Designing a minibinder against a cyanobacterial GNAT family acetyltransferase

A tryptophan in a loop of the target is the landmark of this binding site, with several side chains of the starting binder gathered around it. The target is a GNAT family acetyltransferase from Cyanobacteriota, possibly one domain of the full protein, and the binder has 63 residues.

Target sequence: MHLQPIQSGHLRECSNLFVSVFSNPPWNETWKQEVALRRLKDCYNTPGSYGIVAIAENKIFGFAIGYAEAWHTDKHFYLKEMCVQSTNQRSGIGTQIMDVLHQDLASKGISMIYLLTMRDSPAAAFYEKCGFSNHPKITMMLKTA

Starting binder sequence: MYAEELSELLKDPNYTYEKVMEVFEKWGKEVRENGLYDDYITQSPEGDVEFFLRKYLEEKKRQ

The predicted pose of the binder on its target:
């Protein structure tokens, strides 16, 4: 398994992986491939974008992608998307991706990584193990258009 | 497991968002207690959130 920076040539396979993961229970979603690809391309083309792909045998088994933003004294990274192939979950690939991502971001002057996830969910447990914690007061607010 | 339980729950036309969240939270508890961190949960952070936002809004439309 080789972990390396995501490049534009990886994006279609990453989008296929995303669609595959969300087509399984409990999601059972039917994403159009081009919509998933556009979502990843838009992230990749955001200034400050960065990501990691996990590759073995010329196949992508997982990825993480997001973007950095400048703040008044440092940079913060928003982790937008992360997927691991369903048949390789529980194999440590997710942890390896997060470890490499963290090391690379630290070397780039990123002082904080943040993300959105569901409280007390399986994903939250994974990110807690990776060193993330909940902010005590910040919340998401919604308004329909 | 919990993924299949959630799939069956979501087929019930009378499911509630709160019940869906309870099952997901039980799953998270099992992951933490049994060290199953690289299970299904290495999915997209926003993908999970967007899914649950849609389910929340679908329930509100039914009310």
């Amino acid at each position: 398994m080789h972990l390396q920076p995501i490049q534009s040539g990886h994006l279609r396979e990453c989008s296929n992986l995303f669609v595959s993961v969300f087509s399984n229970p409990p999601w059972n979603e039917t994403w159009k491939q081009e919509v998933a690809l556009r979502r990843l391309k838009d992230c990749y083309n955001t200034p400050g974008s960065y990501g990691i792909v996990a590759i073995a045998e010329n196949k992508i088994f997982g990825f993480a992608i997001g973007y950095a933003e400048a703040w008044h004294t440092d940079k913060h990274f928003y982790l937008k998307e992360m997927c691991v192939q369903s048949t390789n979950q529980r194999s440590g690939i997710g942890t390896q991706i997060m470890d490499v991502l963290h090391q690379d971001l630290a070397s780039k002057g990123i002082s904080m990584i943040y993300l959105l996830t569901m409280r007390d969910s399986p994903a939250a447990a994974f990110y807690e193990k990776c060193g993330f914690s909940n902010h005590p007061k910040i919340t998401m607010m919604l308004k329909t258009a | 497991m919990y993924a299949e339980e959630l799939s069956e729950l979501l087929k019930d036309p009378n499911y509630t968002y709160e019940k869906v969240m309870e099952v997901f939270e039980k799953w998270g508890k099992e992951v933490r207690e049994n060290g199953l961190y690289d299970d299904y949960i290495t999915q997209s952070p926003e993908g999970d959130v967007e899914f649950f936002l849609r389910k929340y809004l679908e329930e509100k439309k039914r009310q």

Nothing here is measured; every structure and every outcome is a prediction.

In the starting model, binder helix 1 rests against the target loop carrying Pro25, Pro26 and that tryptophan, Trp27. Helix 2 lies along the target stretch from Met118 to Ala125. A binder loop, Tyr37 to Ser44, crosses the site and leads into helix 3, which meets the target strand around Lys80. The binder has a Trp27 of its own, so keep the two apart. All edits are to the binder, and each round starts from the best design so far.

Round 1. Changing isoleucine 41 to valine in the binder loop leaves the score about level, and the edit is not kept. The isoleucine has no lasting contact with the target, and valine only grazes target Pro25, Trp27 and Gln89. Removing a carbon here appears to cost little.

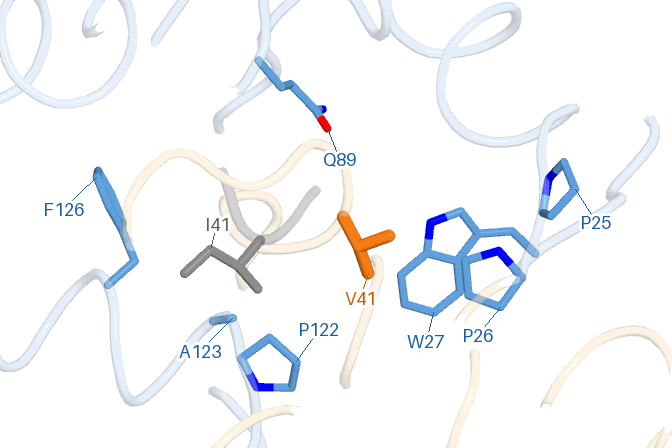
Isoleucine 41 to valine near target Pro25, Trp27 and Gln89, with the old side chain gray, the new one orange and target residues blue. In every panel, a dashed line is a polar contact in that particular model; some don't hold up in repeat predictions, and the text doesn't count them.

Round 2. The edit of binder tryptophan 27 to phenylalanine, in helix 2, scores below the starting design and is dropped. The tryptophan lies against target Pro26 and Pro122. Prolines pair well with aromatic faces, and a smaller ring may fail to span them, but the variant cannot be placed reliably enough to check.

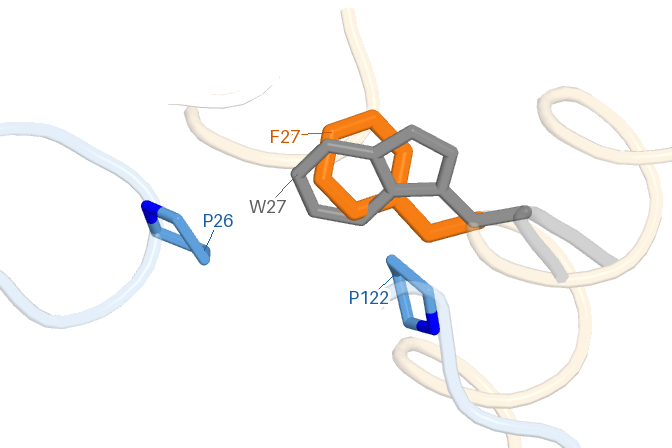
Binder tryptophan 27 to phenylalanine, with target Pro26 and Pro122.

Round 3. With aspartate 48 to glutamate in helix 3, the modelled interaction gets stronger, and this becomes the best design so far. Both acids rest on target Trp27, so the visible gains lie elsewhere. The backbones of binder Glu46 and Gly47 form hydrogen bonds to target Lys80 and Glu81 respectively, and binder Tyr56 reaches target Leu142. The longer side chain may let helix 3 settle more snugly.

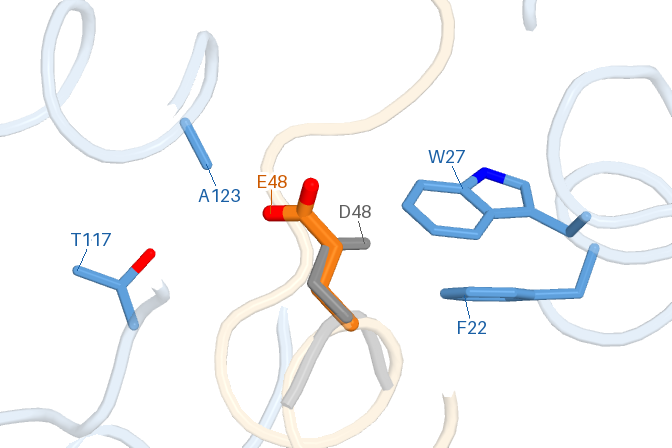
Aspartate 48 to glutamate among target Phe22, Trp27, Thr117 and Ala123.

Round 4. Glutamine 43 to serine, in the loop, is disfavored by the calculation, so glutamine stays. In the current model it lies against target Met82, Phe126 and Tyr127. Serine keeps the backbone hydrogen bond and packing with Tyr127 but loses the others, which suggests that it is too short to fill this largely nonpolar space.

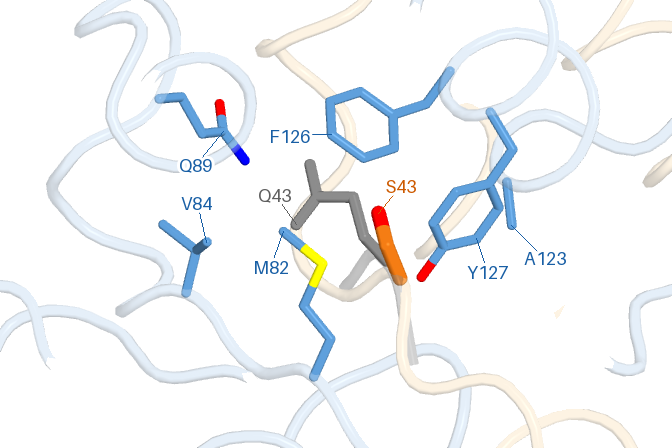
Glutamine 43 to serine beside target Met82, Phe126 and Tyr127.

Round 5. Aspartate 38 to tyrosine, also in the loop, makes no clear difference to the prediction and is set aside. Aspartate touches target Gly92 and hydrogen bonds to Thr95, whereas tyrosine merely brushes target Arg90. Binder Asp39 also loses its salt bridge to Arg90, so these polar contacts seem dispensable.

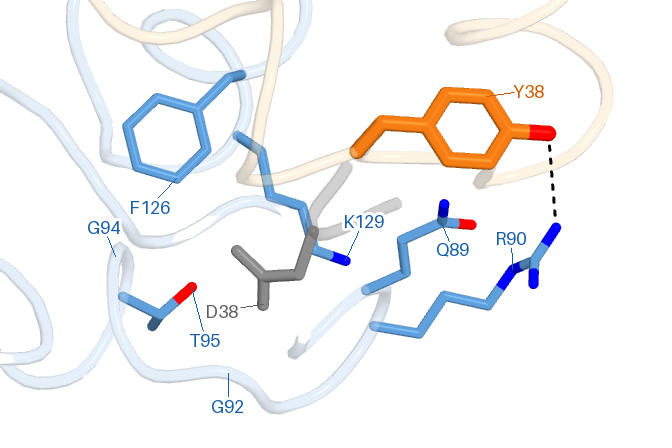
Aspartate 38 to tyrosine near target Arg90, Gly92 and Thr95.

Round 6. Aspartate 39 to methionine in the loop and arginine 54 to valine in helix 3 together come out far behind in the prediction, and neither is kept. Binder Asp39 forms a salt bridge with target Arg90, and binder Arg54 with target Glu29. Nonpolar replacements cannot make these bridges, and the variant has no dependable modelled position. Lost charge pairing is a plausible cause, though the edits cannot be judged separately.

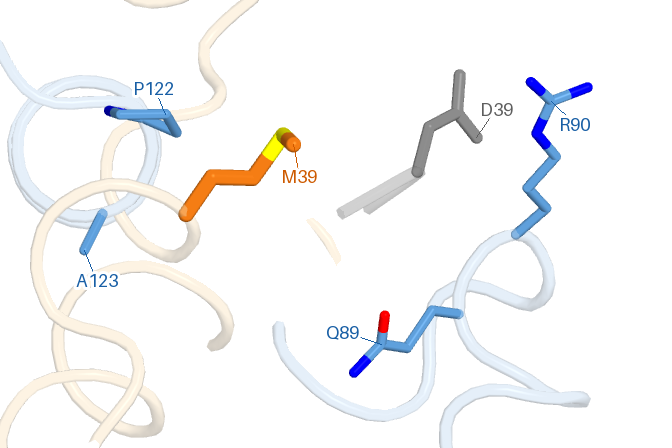
Aspartate 39 to methionine near target Gln89 and Arg90, with the variant laid onto the earlier design's pose.

Round 7. A variant combining lysine 29 to arginine in helix 2 with glutamate 46 to lysine in helix 3 is inferior by the score and is discarded. Position 29 hardly engages the target in either form. Binder Glu46 makes salt bridges to target Arg39 and Lys80 and a hydrogen bond to Tyr78, all lost with lysine, although binder Glu50 picks up Arg39. Placing a positive charge at a positive patch is the likelier culprit, but it is not tested alone.

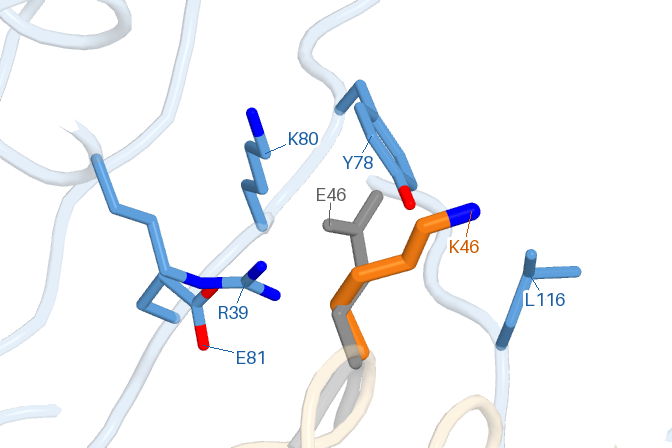
Glutamate 46 to lysine facing target Arg39, Tyr78 and Lys80.

Round 8. Phenylalanine 24 to tyrosine, in helix 2, scores above the best design so far and is carried forward with Glu48. Either ring sits among target Trp27, Met118, Ser121 and Pro122. Elsewhere, binder Arg32 gains a hydrogen bond to the backbone of target Ser121, and binder Glu48 to target Thr117. The added hydroxyl shows no bond of its own to the target, so its benefit may be indirect.

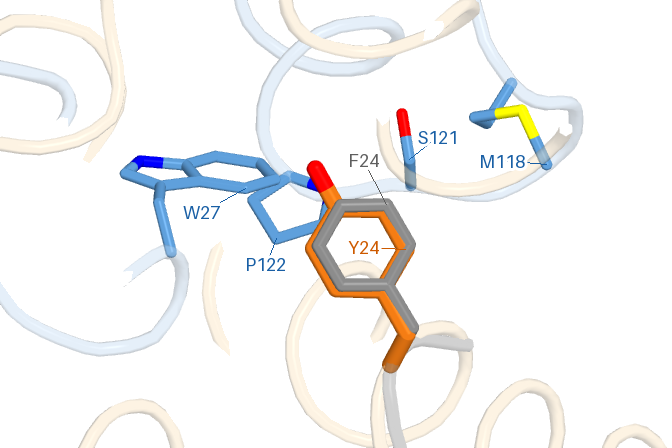
Phenylalanine 24 to tyrosine among target Trp27, Met118, Ser121 and Pro122.

Round 9. Two loop edits, isoleucine 41 to threonine and glutamine 43 to isoleucine, come out far ahead in the prediction, and both are kept. Position 41 goes from skimming target Ala123 to making a backbone hydrogen bond with target Trp27. Position 43, whose glutamine now contacts that tryptophan, moves to target Met82, Val84 and Phe126, nonpolar partners that should suit isoleucine. Binder Tyr40 also gains contact with target Val84 and hydrogen bonds to the backbone of Ile93 and Gly94. The credit belongs to the pair.

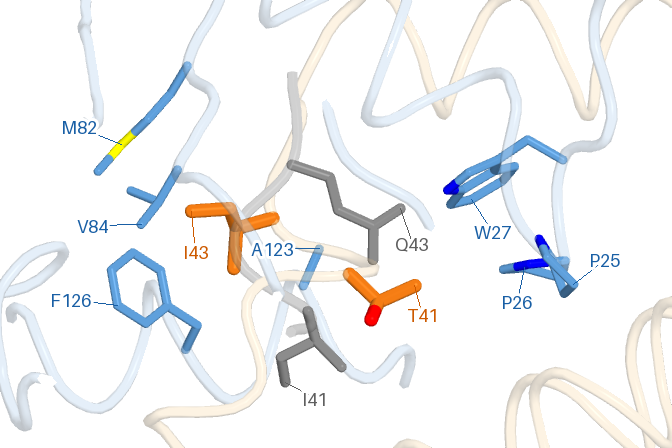
Glutamine 43 to isoleucine and isoleucine 41 to threonine, with target Trp27, Met82, Val84 and Phe126.

Round 10. With phenylalanine 51 to leucine in helix 3, the modelled interaction gets much weaker, and phenylalanine stays. Leucine still touches target Trp27 and Glu29 and even adds Phe22, so its own contacts do not explain the drop. An aromatic ring may fit the target tryptophan better, and binder Ala3 and Tyr40 also lose contacts.

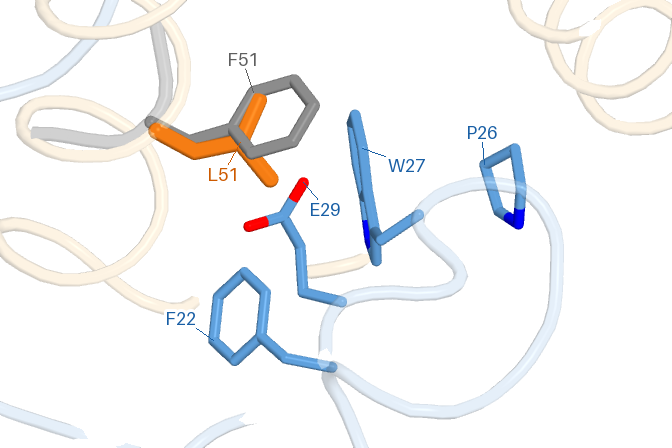
Phenylalanine 51 to leucine beside target Phe22, Trp27 and Glu29.

Round 11. Threonine 42 to serine, in the loop, scores below the best design so far and is dropped. Threonine nestles against target Trp27 and Pro122 and shares a backbone hydrogen bond with Ala123. Serine makes only glancing contact, and new hydrogen bonds from binder Glu48 do not make up the difference. The threonine methyl group probably both fills space and steadies the loop.

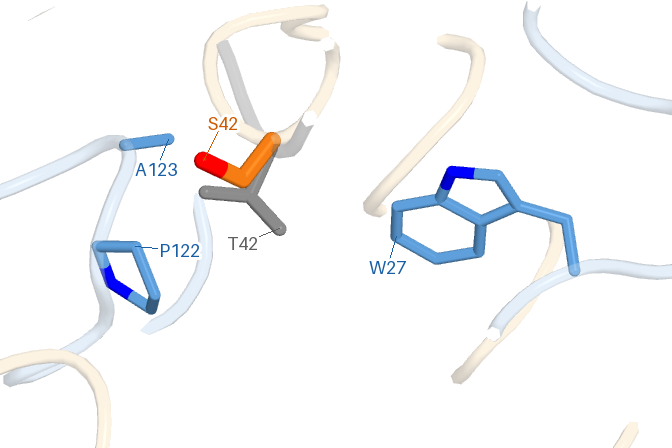
Threonine 42 to serine with target Trp27, Pro122 and Ala123.

Round 12. Tyrosine 40 to leucine, in the loop, roughly ties in the calculation, and tyrosine is retained. Tyrosine touches target Val84 and hydrogen bonds to the backbone of Gly92, Ile93 and Gly94, while leucine turns to target Pro122. Binder Tyr37, Asp38 and Thr41 gain contacts with target Phe126, Gly92 and Val84 respectively, so the loop may compensate by rearranging.

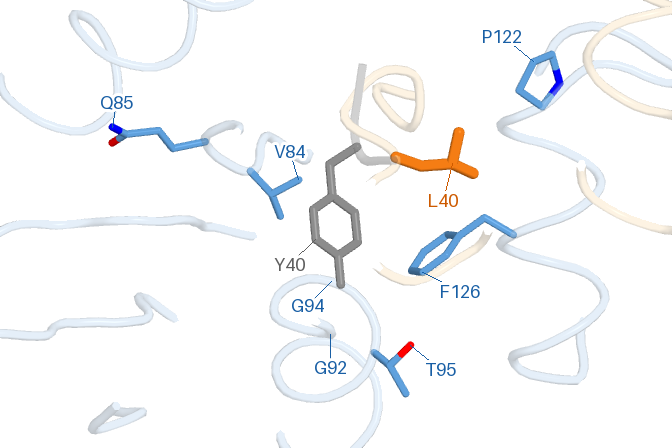
Tyrosine 40 to leucine near target Val84, Gly92, Gly94 and Pro122.

Round 13. Binder tryptophan 27 to tyrosine, in helix 2, is heavily disfavored by the calculation and is not kept. Tyrosine holds on to target Pro122 but loses Pro26, and binder Tyr40 loses contacts too. Together with round 2, this suggests that the broad double ring is needed to bridge the prolines.

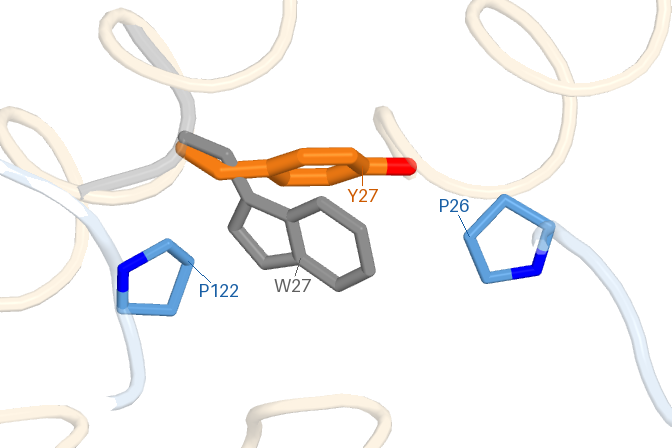
Binder tryptophan 27 to tyrosine, with target Pro26 and Pro122.

Round 14. Serine 7 to asparagine in helix 1, paired with tyrosine 24 to tryptophan in helix 2, is inferior by the score, and both are dropped. Asparagine preserves the hydrogen bond to target Asn28 and adds contact with Pro25. The new tryptophan loses target Met118, while binder Trp27 comes away from both its prolines. Crowding by the larger ring is a reasonable guess, though neither edit is isolated.

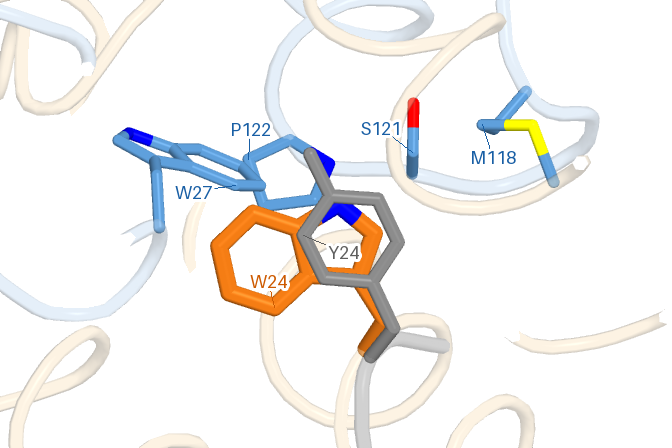
Tyrosine 24 to tryptophan among target Trp27, Met118, Ser121 and Pro122.

Round 15. Glutamate 4 to phenylalanine in helix 1 and valine 31 to methionine in helix 2 score far below the best design so far, which stands. Neither residue at position 4 engages the target steadily, and methionine touches target Pro122 and Ala125 just as valine does. Binder Tyr40 loses its bonds to target Ile93 and Gly94, but the contacts do not reveal which edit is responsible.

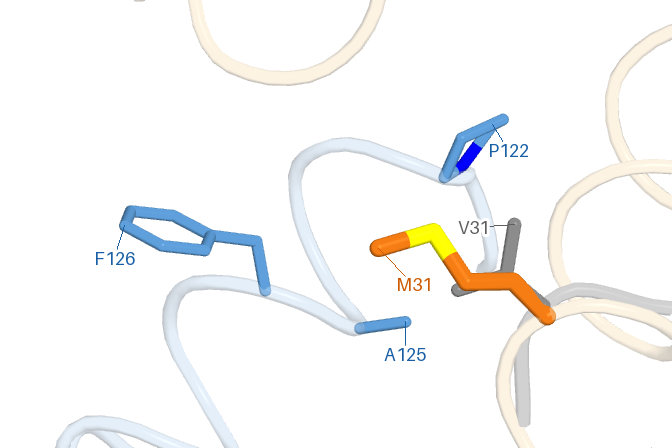
Valine 31 to methionine beside target Pro122, Ala125 and Phe126.

Round 16. Changing proline 45 to aspartate, at the start of helix 3, makes the modelled interaction far weaker, so proline remains. It fits against target Leu79, Glu81, Met82 and Tyr127. Aspartate gains a hydrogen bond to Tyr127 and contact with target Lys80 but leaves Glu81 and Met82. Burying a charge here is probably costly, and proline's rigidity may be missed as well.

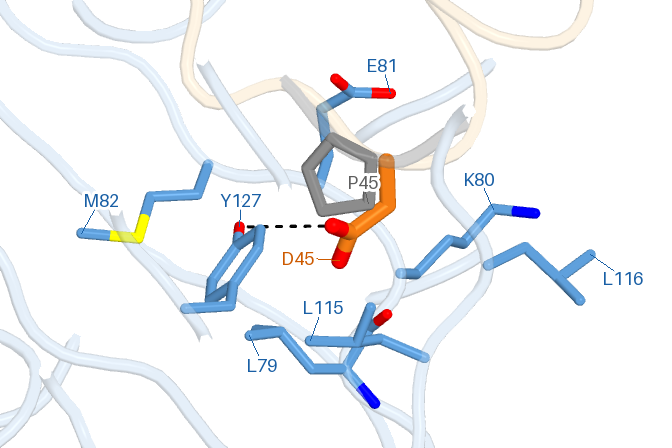
Proline 45 to aspartate among target Leu79, Glu81, Met82 and Tyr127.

Round 17. Tyrosine 40 to histidine, in the loop, comes out behind in the prediction and is set aside. Histidine gives up the contacts with target Val84 and Gly92 to Gly94 without finding a stable alternative, and binder Thr41 loses its bond to target Trp27. Leucine lost these too but found other packing, which the more polar histidine may be less able to do.

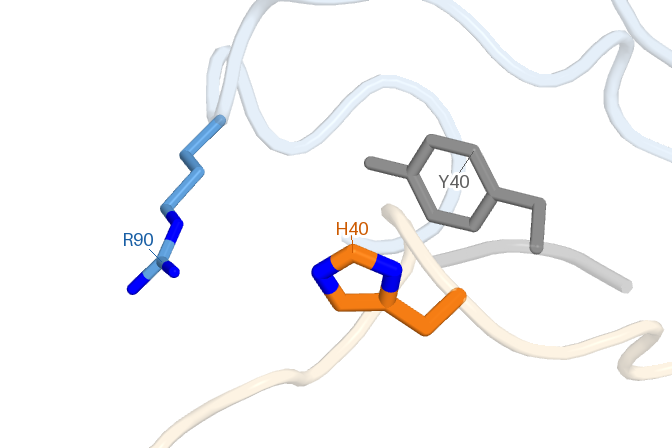
Tyrosine 40 to histidine near target Arg90, with the old binder laid onto the new pose.

Round 18. The calculation disfavors serine 44 to glutamate in the loop combined with leucine 53 to valine in helix 3, and neither is adopted. Serine hydrogen bonds to target Glu81. Glutamate touches more of the target, including Phe18, Met82 and Cys83, but brings its negative charge close to Glu81. Valine keeps target Leu142 and adds Met140. Repulsion may outweigh the extra packing, although the valine could also contribute.

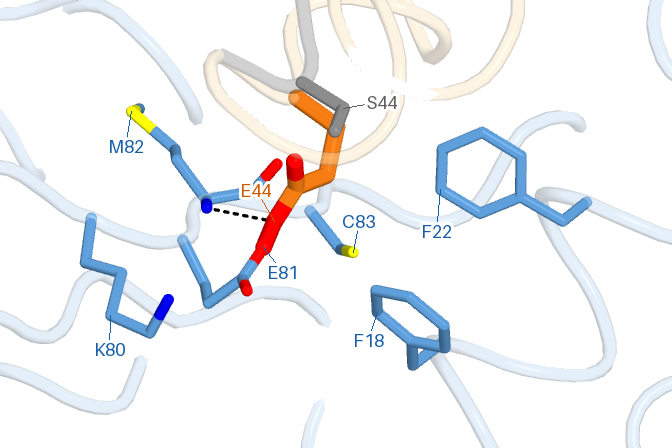
Serine 44 to glutamate among target Phe18, Phe22, Glu81, Met82 and Cys83.

The best design overall is the one from round 9, which scores far above the start and has a confidently predicted interface. It carries phenylalanine 24 to tyrosine, isoleucine 41 to threonine, glutamine 43 to isoleucine and aspartate 48 to glutamate.

Final binder sequence: MYAEELSELLKDPNYTYEKVMEVYEKWGKEVRENGLYDDYTTISPEGEVEFFLRKYLEEKKRQ

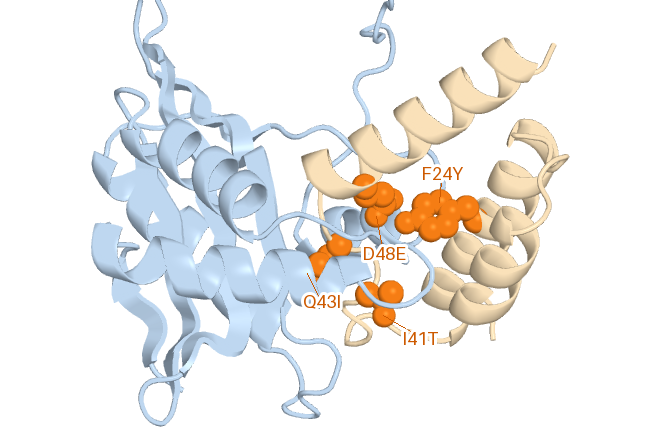
The whole final complex, with the target pale blue, the binder pale orange and the side chains that differ from the start as orange spheres.

Against this target, the predictions favor aromatic side chains of particular sizes around target Trp27 and the nearby prolines: tyrosine at binder position 24, tryptophan at 27 and phenylalanine at 51. In the binder loop they favor threonine at 42 and the pairing of Thr41 with Ile43, whose nonpolar side chain meets target Met82, Val84 and Phe126. Position 40 accepts tyrosine or leucine better than histidine, and position 38 tolerated tyrosine when tried. Helix 3 does best with proline at 45, glutamate at 48 and, by inference, an acid at 46 facing target Arg39 and Lys80.

The predictions argue against smaller rings at binder position 27, leucine at 51, serine at 42 or 43, and aspartate at 45. With less certainty, because the evidence comes from paired edits, they also discourage tryptophan at 24, an acid at 44 beside target Glu81, a positive charge at 46, removing the charges at 39 and 54 together, and combining phenylalanine at 4 with methionine at 31. Additional contacts alone do not ensure stronger predicted binding; the favored side chains appear to match their surroundings in both size and charge.